# Mutating a minibinder against ribosomal protein bL12c

The target is the large ribosomal subunit protein bL12c.

Target sequence: MSKTTQEIIEKLKSLTLLEFIELISEIEETFGVDASAPVGGGFMLAPAAAGGAAPEVIEEKTTFDVILEDVASDKRVPVLKIIRNLTSLELKEAKESITSLPKAILQNISKEDAESAKQQLEDAGAKVSVK

Starting binder sequence: SFKMRIRRVVRMNDEENERLMAIEPDPDDSEEKREMKNFMKPVLSTIYRMLRKMLVRALNSGDDSEENRRLMLLIATLMSRVLIIMAAILAQ

A model of the two together, with the target as the first chain:
């Protein structure tokens, strides 16, 4: 990777969200790409989520939290895999979450999603509660 | 739920990003086109990762306000736009 490329990448790490919006738009214009994603752009959720005129986005109650109570020392790897999948955390952040237990790892989700997450985590060897 | 839907979008975007980053250079590309792709690929991937970090921070904040929901939607949309741009550039 060239020195110029490395310098640009380092600068990207300091940009604000507004600056990213502007940069993405300028890249689109430069390369002649229309990335105003239609519904079928591989992101079916995006139309409902991006429309702002979403119907009641969730018709179910989303007041539930999943609390990770304890993880046996010999079950950390399987539990970390599930936590990363459920929370989208990177490995180092997921590792931190299991060192400060008890901890709410998912917040403000539906009962169905909370119970599913609890089941997956318990199957991996964690102690979990849903509040 | 809304947050779990956004997390599913992140997983789908991550898979697409991995697919795009694994695309091998096209042997029929001119040297100029190859150099452009070699420059833009890591740049777009870095933009994607920065947006992803912002989105995950918002997802895990515990903030259920409408403002935070709109923020998450905006960032998820931007992540998708970056991937569309990357796919288009690599297909040139």
């Amino acid at each position: 990777m060239s020195k110029t490329t490395q310098e640009i990448i380092e600068k990207l790490k300091s940009l604000t969200l507004l600056e990213f919006i502007e940069l993405i738009s300028e890249i689109e214009e430069t390369f002649g790409v229309d990335a105003s994603a239609p519904v079928g752009g591989g992101f079916m959720l995006a139309p409902a989520a991006a429309g702002g005129a979403a119907p009641e986005v969730i018709e179910e109650k989303t007041t539930f939290d999943v609390i990770l109570e304890d993880v046996a020392s010999d079950k950390r790897v399987p539990v970390l895999k599930i936590i990363r999948n459920l929370t989208s955390l990177e490995l180092k952040e997921a590792k931190e979450s299991i060192t400060s237990l008890p901890k709410a790892i998912l917040q403000n989700i539906s009962k169905e999603d909370a119970e599913s997450a609890k089941q997956q985590l318990e199957d991996a060897g964690a102690k979990v509660s849903v509040k | 739920s809304f947050k779990m839907r956004i997390r599913r979008v992140v997983r789908m975007n991550d898979e697409e990003n991995e697919r795009l980053m694994a695309i091998e250079p096209d042997p029929d590309d001119s040297e100029e086109k190859r150099e452009m792709k070699n420059f833009m690929k890591p740049v777009l991937s870095t933009i994607y990762r920065m947006l992803r970090k912002m989105l995950v921070r918002a997802l895990n904040s515990g903030d259920d306000s409408e403002e935070n929901r709109r923020l998450m939607l905006l960032i998820a949309t931007l992540m998708s736009r970056v991937l569309i741009i990357m796919a288009a550039i690599l297909a040139q």

Nothing here was tested in an assay: all structures and all effects on binding are a model's predictions.

## The binder's loop and first helix

Q: Trial 1 mutates Gly62 to Pro and Asp64 to Asn in the starting binder. Both loop residues meet target Asn108, the glycine through a backbone hydrogen bond. In the model, does this tighten or loosen the complex?

A: Neither; the modelled complex is about as tight as before. Pro62 keeps the hydrogen bond and Asn64 still rests against Asn108, while binder Val9 loses target Leu45. The loop does much the same job, and the starting design remains the running best.

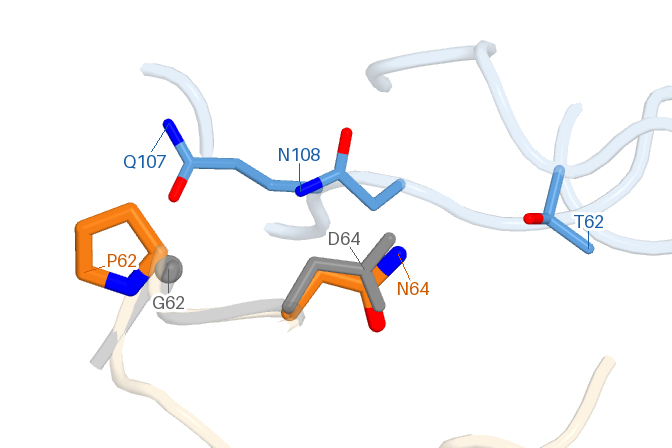
Gly62 to Pro and Asp64 to Asn near target Thr62, Gln107 and Asn108, with old side chains gray, new ones orange and target residues blue. Each close-up shows one of several predicted models, with close polar atoms joined by dashes; the description keeps to bonds found in a majority of the models.

Q: Trial 2 combines Arg7 to His with Asp64 to Asn. Arg7, in the first helix, touches target Thr87 and hydrogen-bonds to the Leu86 backbone; Asp64 touches target Asn108. Is the predicted effect on binding a gain, a loss or neutral?

A: A gain, and both mutations enter the running best. His7 lies against target Leu86 and Thr87 and hydrogen-bonds to Ser88, while Asn64 keeps its contact. Binder Lys3 gains a bond to the target Gln107 backbone, and binder Met4 reaches target Leu106. The compact ring may let the helix sit closer, though neither mutation is tested alone.

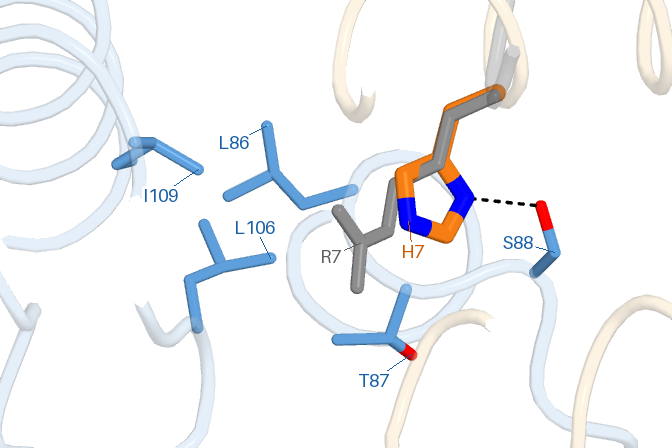
Arg7 to His beside target Leu86, Thr87, Ser88, Leu106 and Ile109.

## Contacts across the three helices

Q: Trial 3 makes Gly62 to Pro and Ile84 to Thr. Gly62 hydrogen-bonds to target Asn108, and Ile84, in the third helix, touches target Ala35. Is it true that predicted binding is unaffected?

A: No, it drops. Both new residues touch the same partners, but the loop's hydrogen bond disappears. Binder Ser1 and Arg11 lose backbone bonds too, and Lys3 switches from target Gln107 to Asn108. New contacts from binder Phe2 and Met4 apparently fail to compensate. The cost cannot be assigned to either mutation.

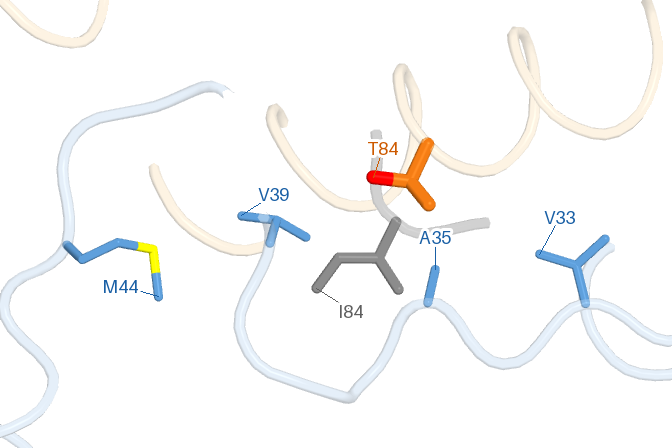
Ile84 to Thr with target Val33, Ala35, Val39 and Met44.

Q: Trial 4 makes Asn17 to Leu, in the first helix, and Pro42 to Leu, in the second. Asn17 has no lasting target contact; Pro42 grazes target Thr5 and Ile9. True or false: the variant is predicted to bind less tightly than the running best.

A: True, its modelled binding is weaker. Leu42 settles against target Ile9, and Leu17 finds no partner. Binder Lys3, Val56 and Gly62 lose their contacts with target Gln107, Ser88 and Asn108, respectively, which may outweigh the local hydrophobic gain.

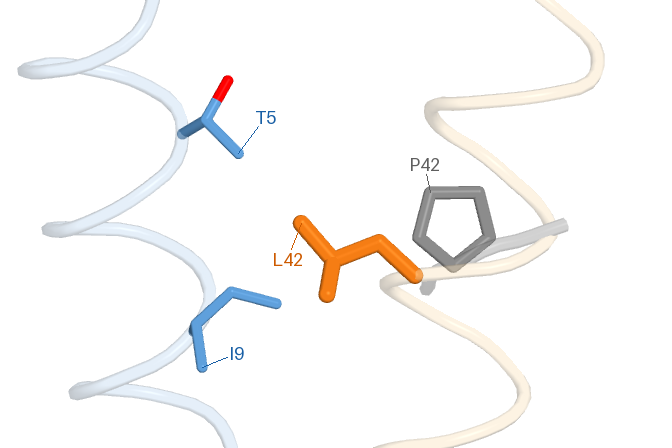
Pro42 to Leu near target Thr5 and Ile9.

Q: Trial 5 swaps in Met12 to Ala, at a first-helix position with no persistent hold on the target. Would that be a predicted upgrade for binding?

A: No, a downgrade. Ala12 makes no lasting contact either, and no other interaction changes, so the contacts do not explain the result.

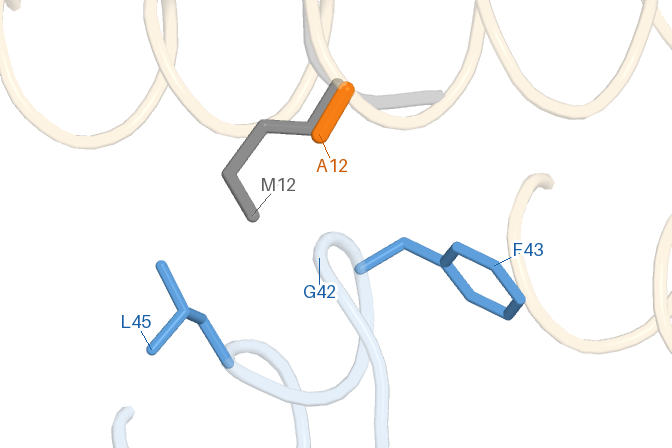
Met12 to Ala near target Gly42, Phe43 and Leu45.

Q: Trial 6 makes Arg11 to Ser and Thr77 to Val. Arg11 lies against target Asn85 and hydrogen-bonds to its side chain and backbone; Thr77, in the third helix, has no regular partner. Which is predicted to bind more tightly, the variant or the running best?

A: The running best, by a wide margin. Ser11 touches Asn85 without the hydrogen bonds, Val77 stays unengaged, and binder Gly62 and Asn64 release target Asn108. Serine is probably too short to replace arginine here, although Val77 could share the cost.

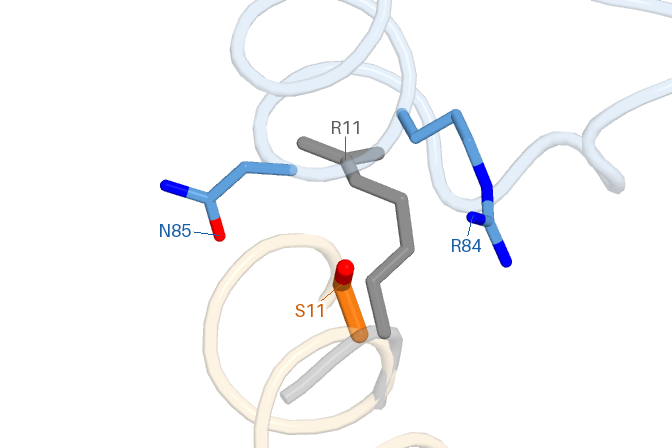
Arg11 to Ser near target Arg84 and Asn85, with the old binder laid onto the new pose.

Q: Trial 7 makes Val10 to Ile and Val56 to Tyr. Val10 only brushes target Ser88, whereas Val56, in the second helix, rests against it. Does the modelled complex tighten or loosen?

A: It loosens. Neither larger residue keeps a contact, and the binder repositions, breaking the bonds from its Ser1 to target Asp113 and its Lys3 to target Gln107. There may be little room around Ser88, but the two mutations cannot be separated.

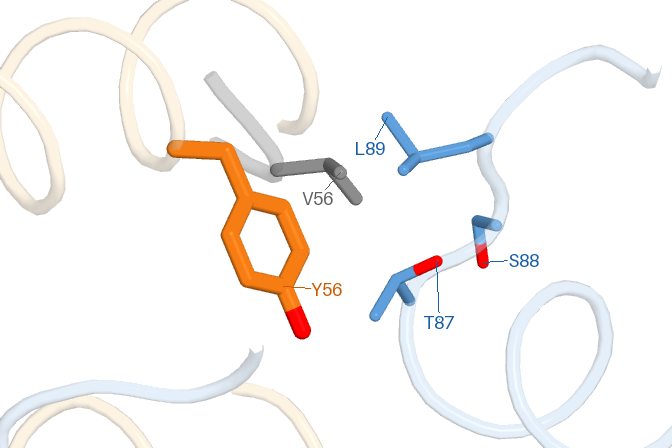
Val56 to Tyr near target Thr87, Ser88 and Leu89.

Q: Trial 8 makes Ser80 to Leu in the third helix, where the serine just reaches target Leu45. Should its predicted effect be labelled gain, loss or neutral?

A: Loss, and a large one. Leu80 meets target Phe43 and Met44, and binder His7 gains a bond to the target Thr87 backbone, but binder Lys3 and Val56 lose target Gln107 and Ser88. Although leucine suits its new neighbours chemically, its bulk may disturb the fit elsewhere.

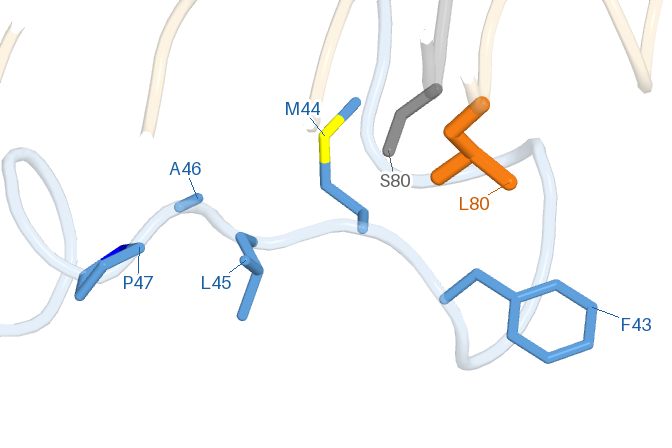
Ser80 to Leu beside target Phe43, Met44, Leu45, Ala46 and Pro47.

## Around the target's Ala35 and Phe43

Q: Trial 9 makes Ile84 to Thr alone, replacing a side chain that touches target Ala35. Is it true that this leaves predicted binding unaffected?

A: Yes, essentially. Thr84 trades that contact for a hydrogen bond to the target Gly42 backbone. Binder Val9, Met12 and Asn13 pick up contacts along target Gly42 to Met44, while binder Arg81 loses target Ile24. These exchanges appear to balance, and the mutation is not kept.

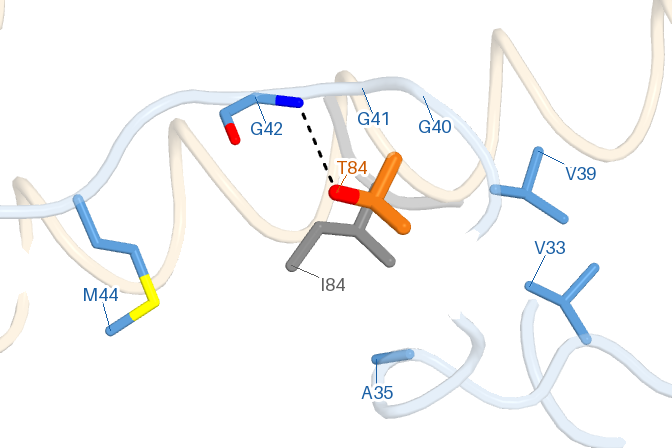
Ile84 to Thr with target Val33, Ala35, Val39 to Gly42, and Met44.

Q: Trial 10 makes Asn13 to Phe in the first helix, where the asparagine only skims target Leu45. True or false: the variant is expected to bind less tightly than the running best.

A: False; it is predicted to bind more tightly and becomes the running best. Phe13 nestles against target Phe43 and Leu45, and binder Arg81 gains a hydrogen bond to target Ser25. An aromatic ring can plausibly bury these hydrophobic side chains as a small amide cannot.

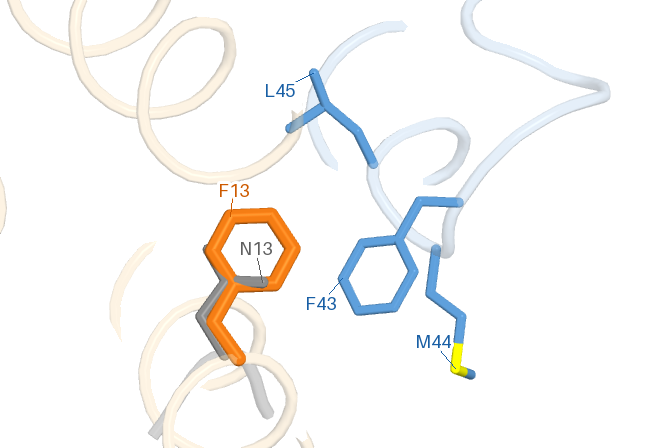
Asn13 to Phe beside target Phe43, Met44 and Leu45.

## The second helix and the target's amino-terminal region

Q: Trial 11 swaps in Met50 to Glu and Gly62 to Pro. Met50 lies against target Lys13 and Phe20; Gly62 now only grazes target Gln107 and Asn108. Would the model call this an upgrade?

A: No, a downgrade. Glu50 keeps both neighbours but forms no salt bridge with the lysine, and Pro62 touches Asn108. Binder His7 gains contacts, while Ser1 loses some and Lys3 changes partner. A charge beside Phe20 may be costly, though the proline could also contribute.

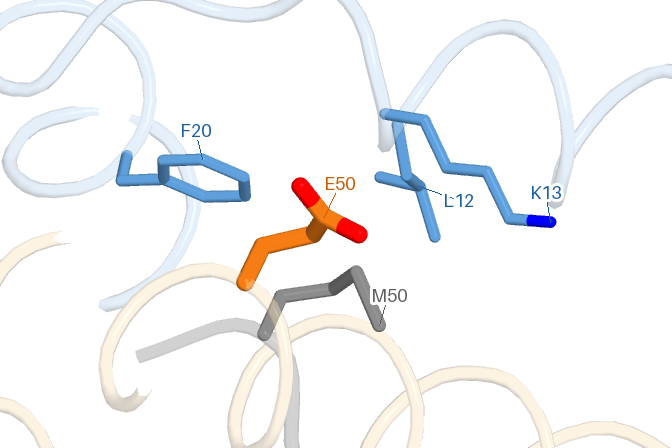
Met50 to Glu near target Leu12, Lys13 and Phe20.

Q: Trial 12 makes Pro42 to Leu alone; the proline currently touches target Met1. Which binds more tightly in the model, the variant or the running best?

A: Neither; they look equivalent, so proline stays. Leu42 exchanges Met1 for target Ile9, and binder Val43 and Ile85 gain target Leu12 and Ala35, with no net benefit. This hints that Leu17 contributed to the loss in trial 4, though the running best has changed since.

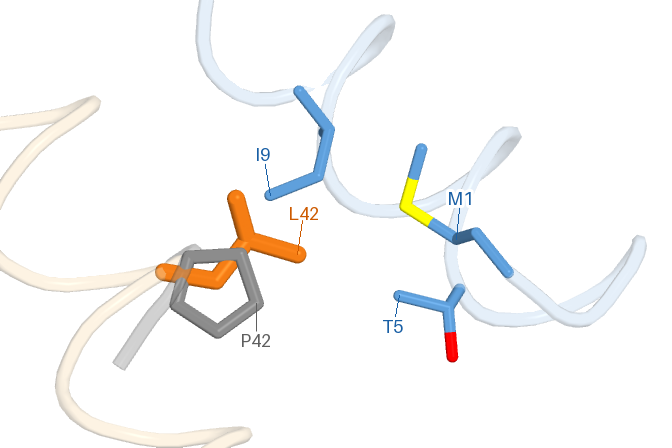
Pro42 to Leu with target Met1, Thr5 and Ile9.

## The middles of the first and second helices

Q: Trial 13 makes Arg11 to Thr, replacing the residue that hydrogen-bonds to the target Asn85 backbone. Does this tighten or loosen the computed complex?

A: It loosens it. Thr11 has no lasting contact, and binder Ser1, Lys3 and Met4 lose target Ser110, Gln107 and Ile109, although binder His7 gains a bond to the target Leu86 backbone. Like the serine result, this suggests that position 11 needs a long hydrogen-bond donor.

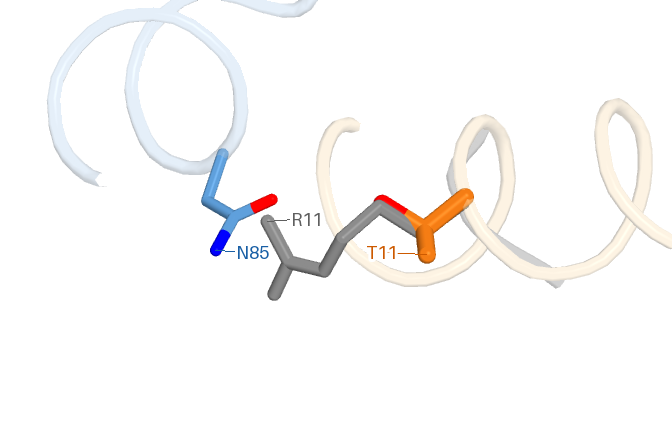
Arg11 to Thr near target Asn85.

Q: Trial 14 makes Met12 to Ala, now alongside Phe13. Here Met12 lightly touches target Met44. Is the prediction gain, loss or neutral?

A: Neutral, and methionine stays. Ala12 grazes target Phe43, while binder Phe13 loses target Leu45 and binder Leu83 loses Phe43. The contacts do not explain why a mutation that is costly in trial 5 is tolerated here.

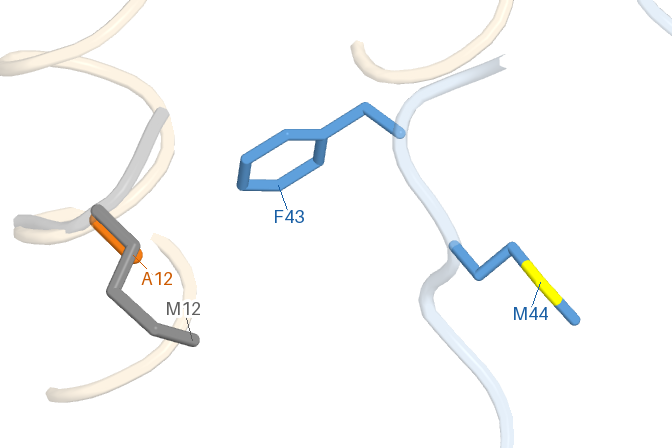
Met12 to Ala near target Phe43 and Met44.

Q: Trial 15 makes Met50 to Tyr, at the position touching target Lys13 and Phe20. Is it true that modelled binding is unaffected?

A: No, it falls. Tyr50 keeps both contacts and adds target Leu12, but binder Phe13 loses target Leu45. Flexible, nonpolar methionine may fit this site better than either a rigid ring or a charged glutamate.

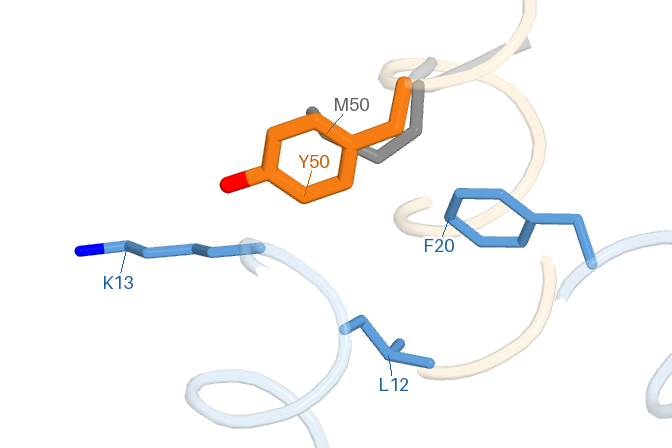
Met50 to Tyr beside target Leu12, Lys13 and Phe20.

## The edges of the target's Ala35 to Leu45 stretch

Q: Trial 16 makes Val9 to Thr in the first helix, where the valine brushes target Leu45. True or false: the variant is predicted to bind less tightly.

A: False; predicted binding is roughly equal, and valine stays. The similarly shaped Thr9 makes no lasting contact, suggesting that the light touch is worth little.

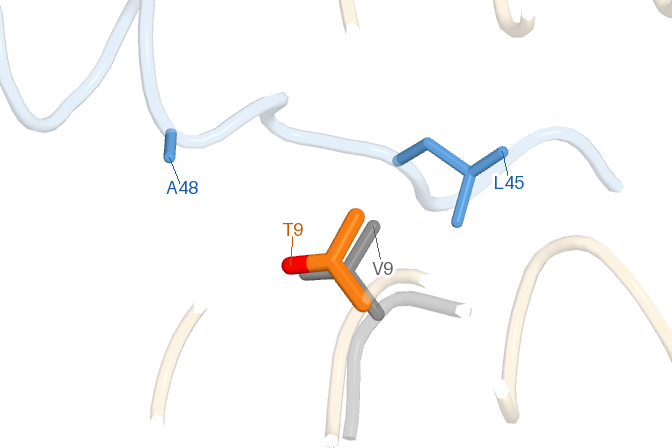
Val9 to Thr near target Leu45 and Ala48.

Q: Trial 17 swaps in Pro42 to Leu and Ile84 to Thr together. Pro42 touches target Met1, and Ile84 now touches target Ala35 and Phe43. Is that a predicted upgrade?

A: No, more of a wash, and neither is kept. Leu42 moves to target Ile9, while Thr84 retains only Ala35. Each is neutral alone in an earlier trial, and pairing them reveals no hidden benefit.

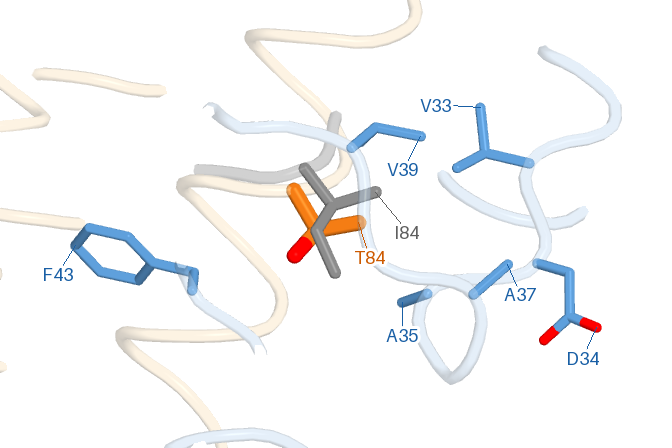
Ile84 to Thr with target Val33, Asp34, Ala35, Ala37, Val39 and Phe43.

Q: Trial 18 makes Ile84 to Thr by itself, with the isoleucine starting against target Ala35 and Phe43. Is the variant or the running best predicted to bind more tightly?

A: Neither; they are about level, so isoleucine stays. Thr84 keeps Ala35 but loses Phe43, as does binder Leu83, and binder His7 loses target Leu86. Position 84 seems to accept either branched side chain.

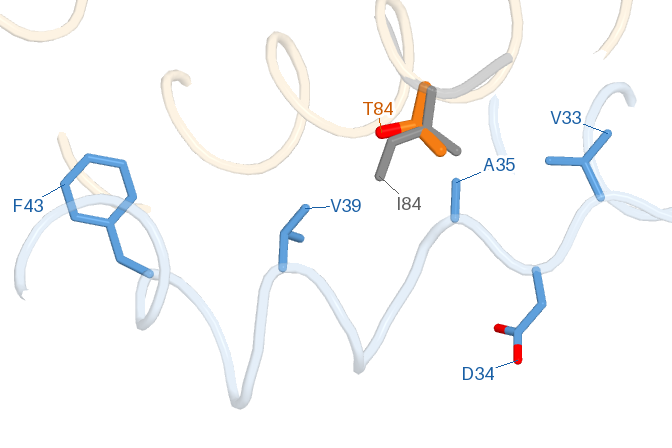
Ile84 to Thr with target Val33, Asp34, Ala35, Val39 and Phe43.

## What the target wants

The best design overall comes from trial 10 and carries Arg7 to His, Asn13 to Phe and Asp64 to Asn. It is predicted to bind far better than the start, with a confidently modelled interface.

Final binder sequence: SFKMRIHRVVRMFDEENERLMAIEPDPDDSEEKREMKNFMKPVLSTIYRMLRKMLVRALNSGDNSEENRRLMLLIATLMSRVLIIMAAILAQ

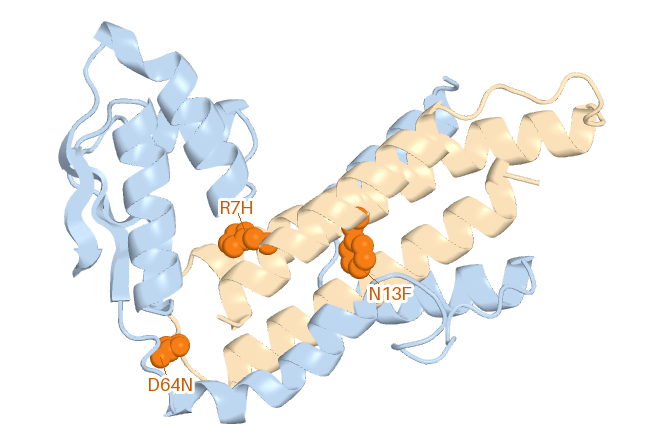
The whole final complex, with the target pale blue, the binder pale orange and side chains that differ from the start as orange spheres.

The modelled interface rests on hydrophobic contact with target Leu12, Leu17, Phe20, Ile21, Ile24 and Phe31, supplied by binder residues such as Ile47, Met50, Met54, Leu78 and Ile89. Binder Arg81 and Arg52 add salt bridges to target Glu28 and Glu90. Of these binder positions, only 50 is tested, and the predictions favor its methionine.

Elsewhere on the binder, they favor an aromatic ring at 13 against target Phe43 and Leu45, a long donor at 11 for target Asn85, and His7 near target Ser88, together with Asn64. Positions 9, 42 and 84 tolerate the alternatives tried. The predictions argue against bulk at 80, a short side chain at 11, and enlarging 10 and 56 together. They also favor preserving the hold of binder Ser1 and Lys3 on target Asp113 and Gln107, which often slips in the weaker variants.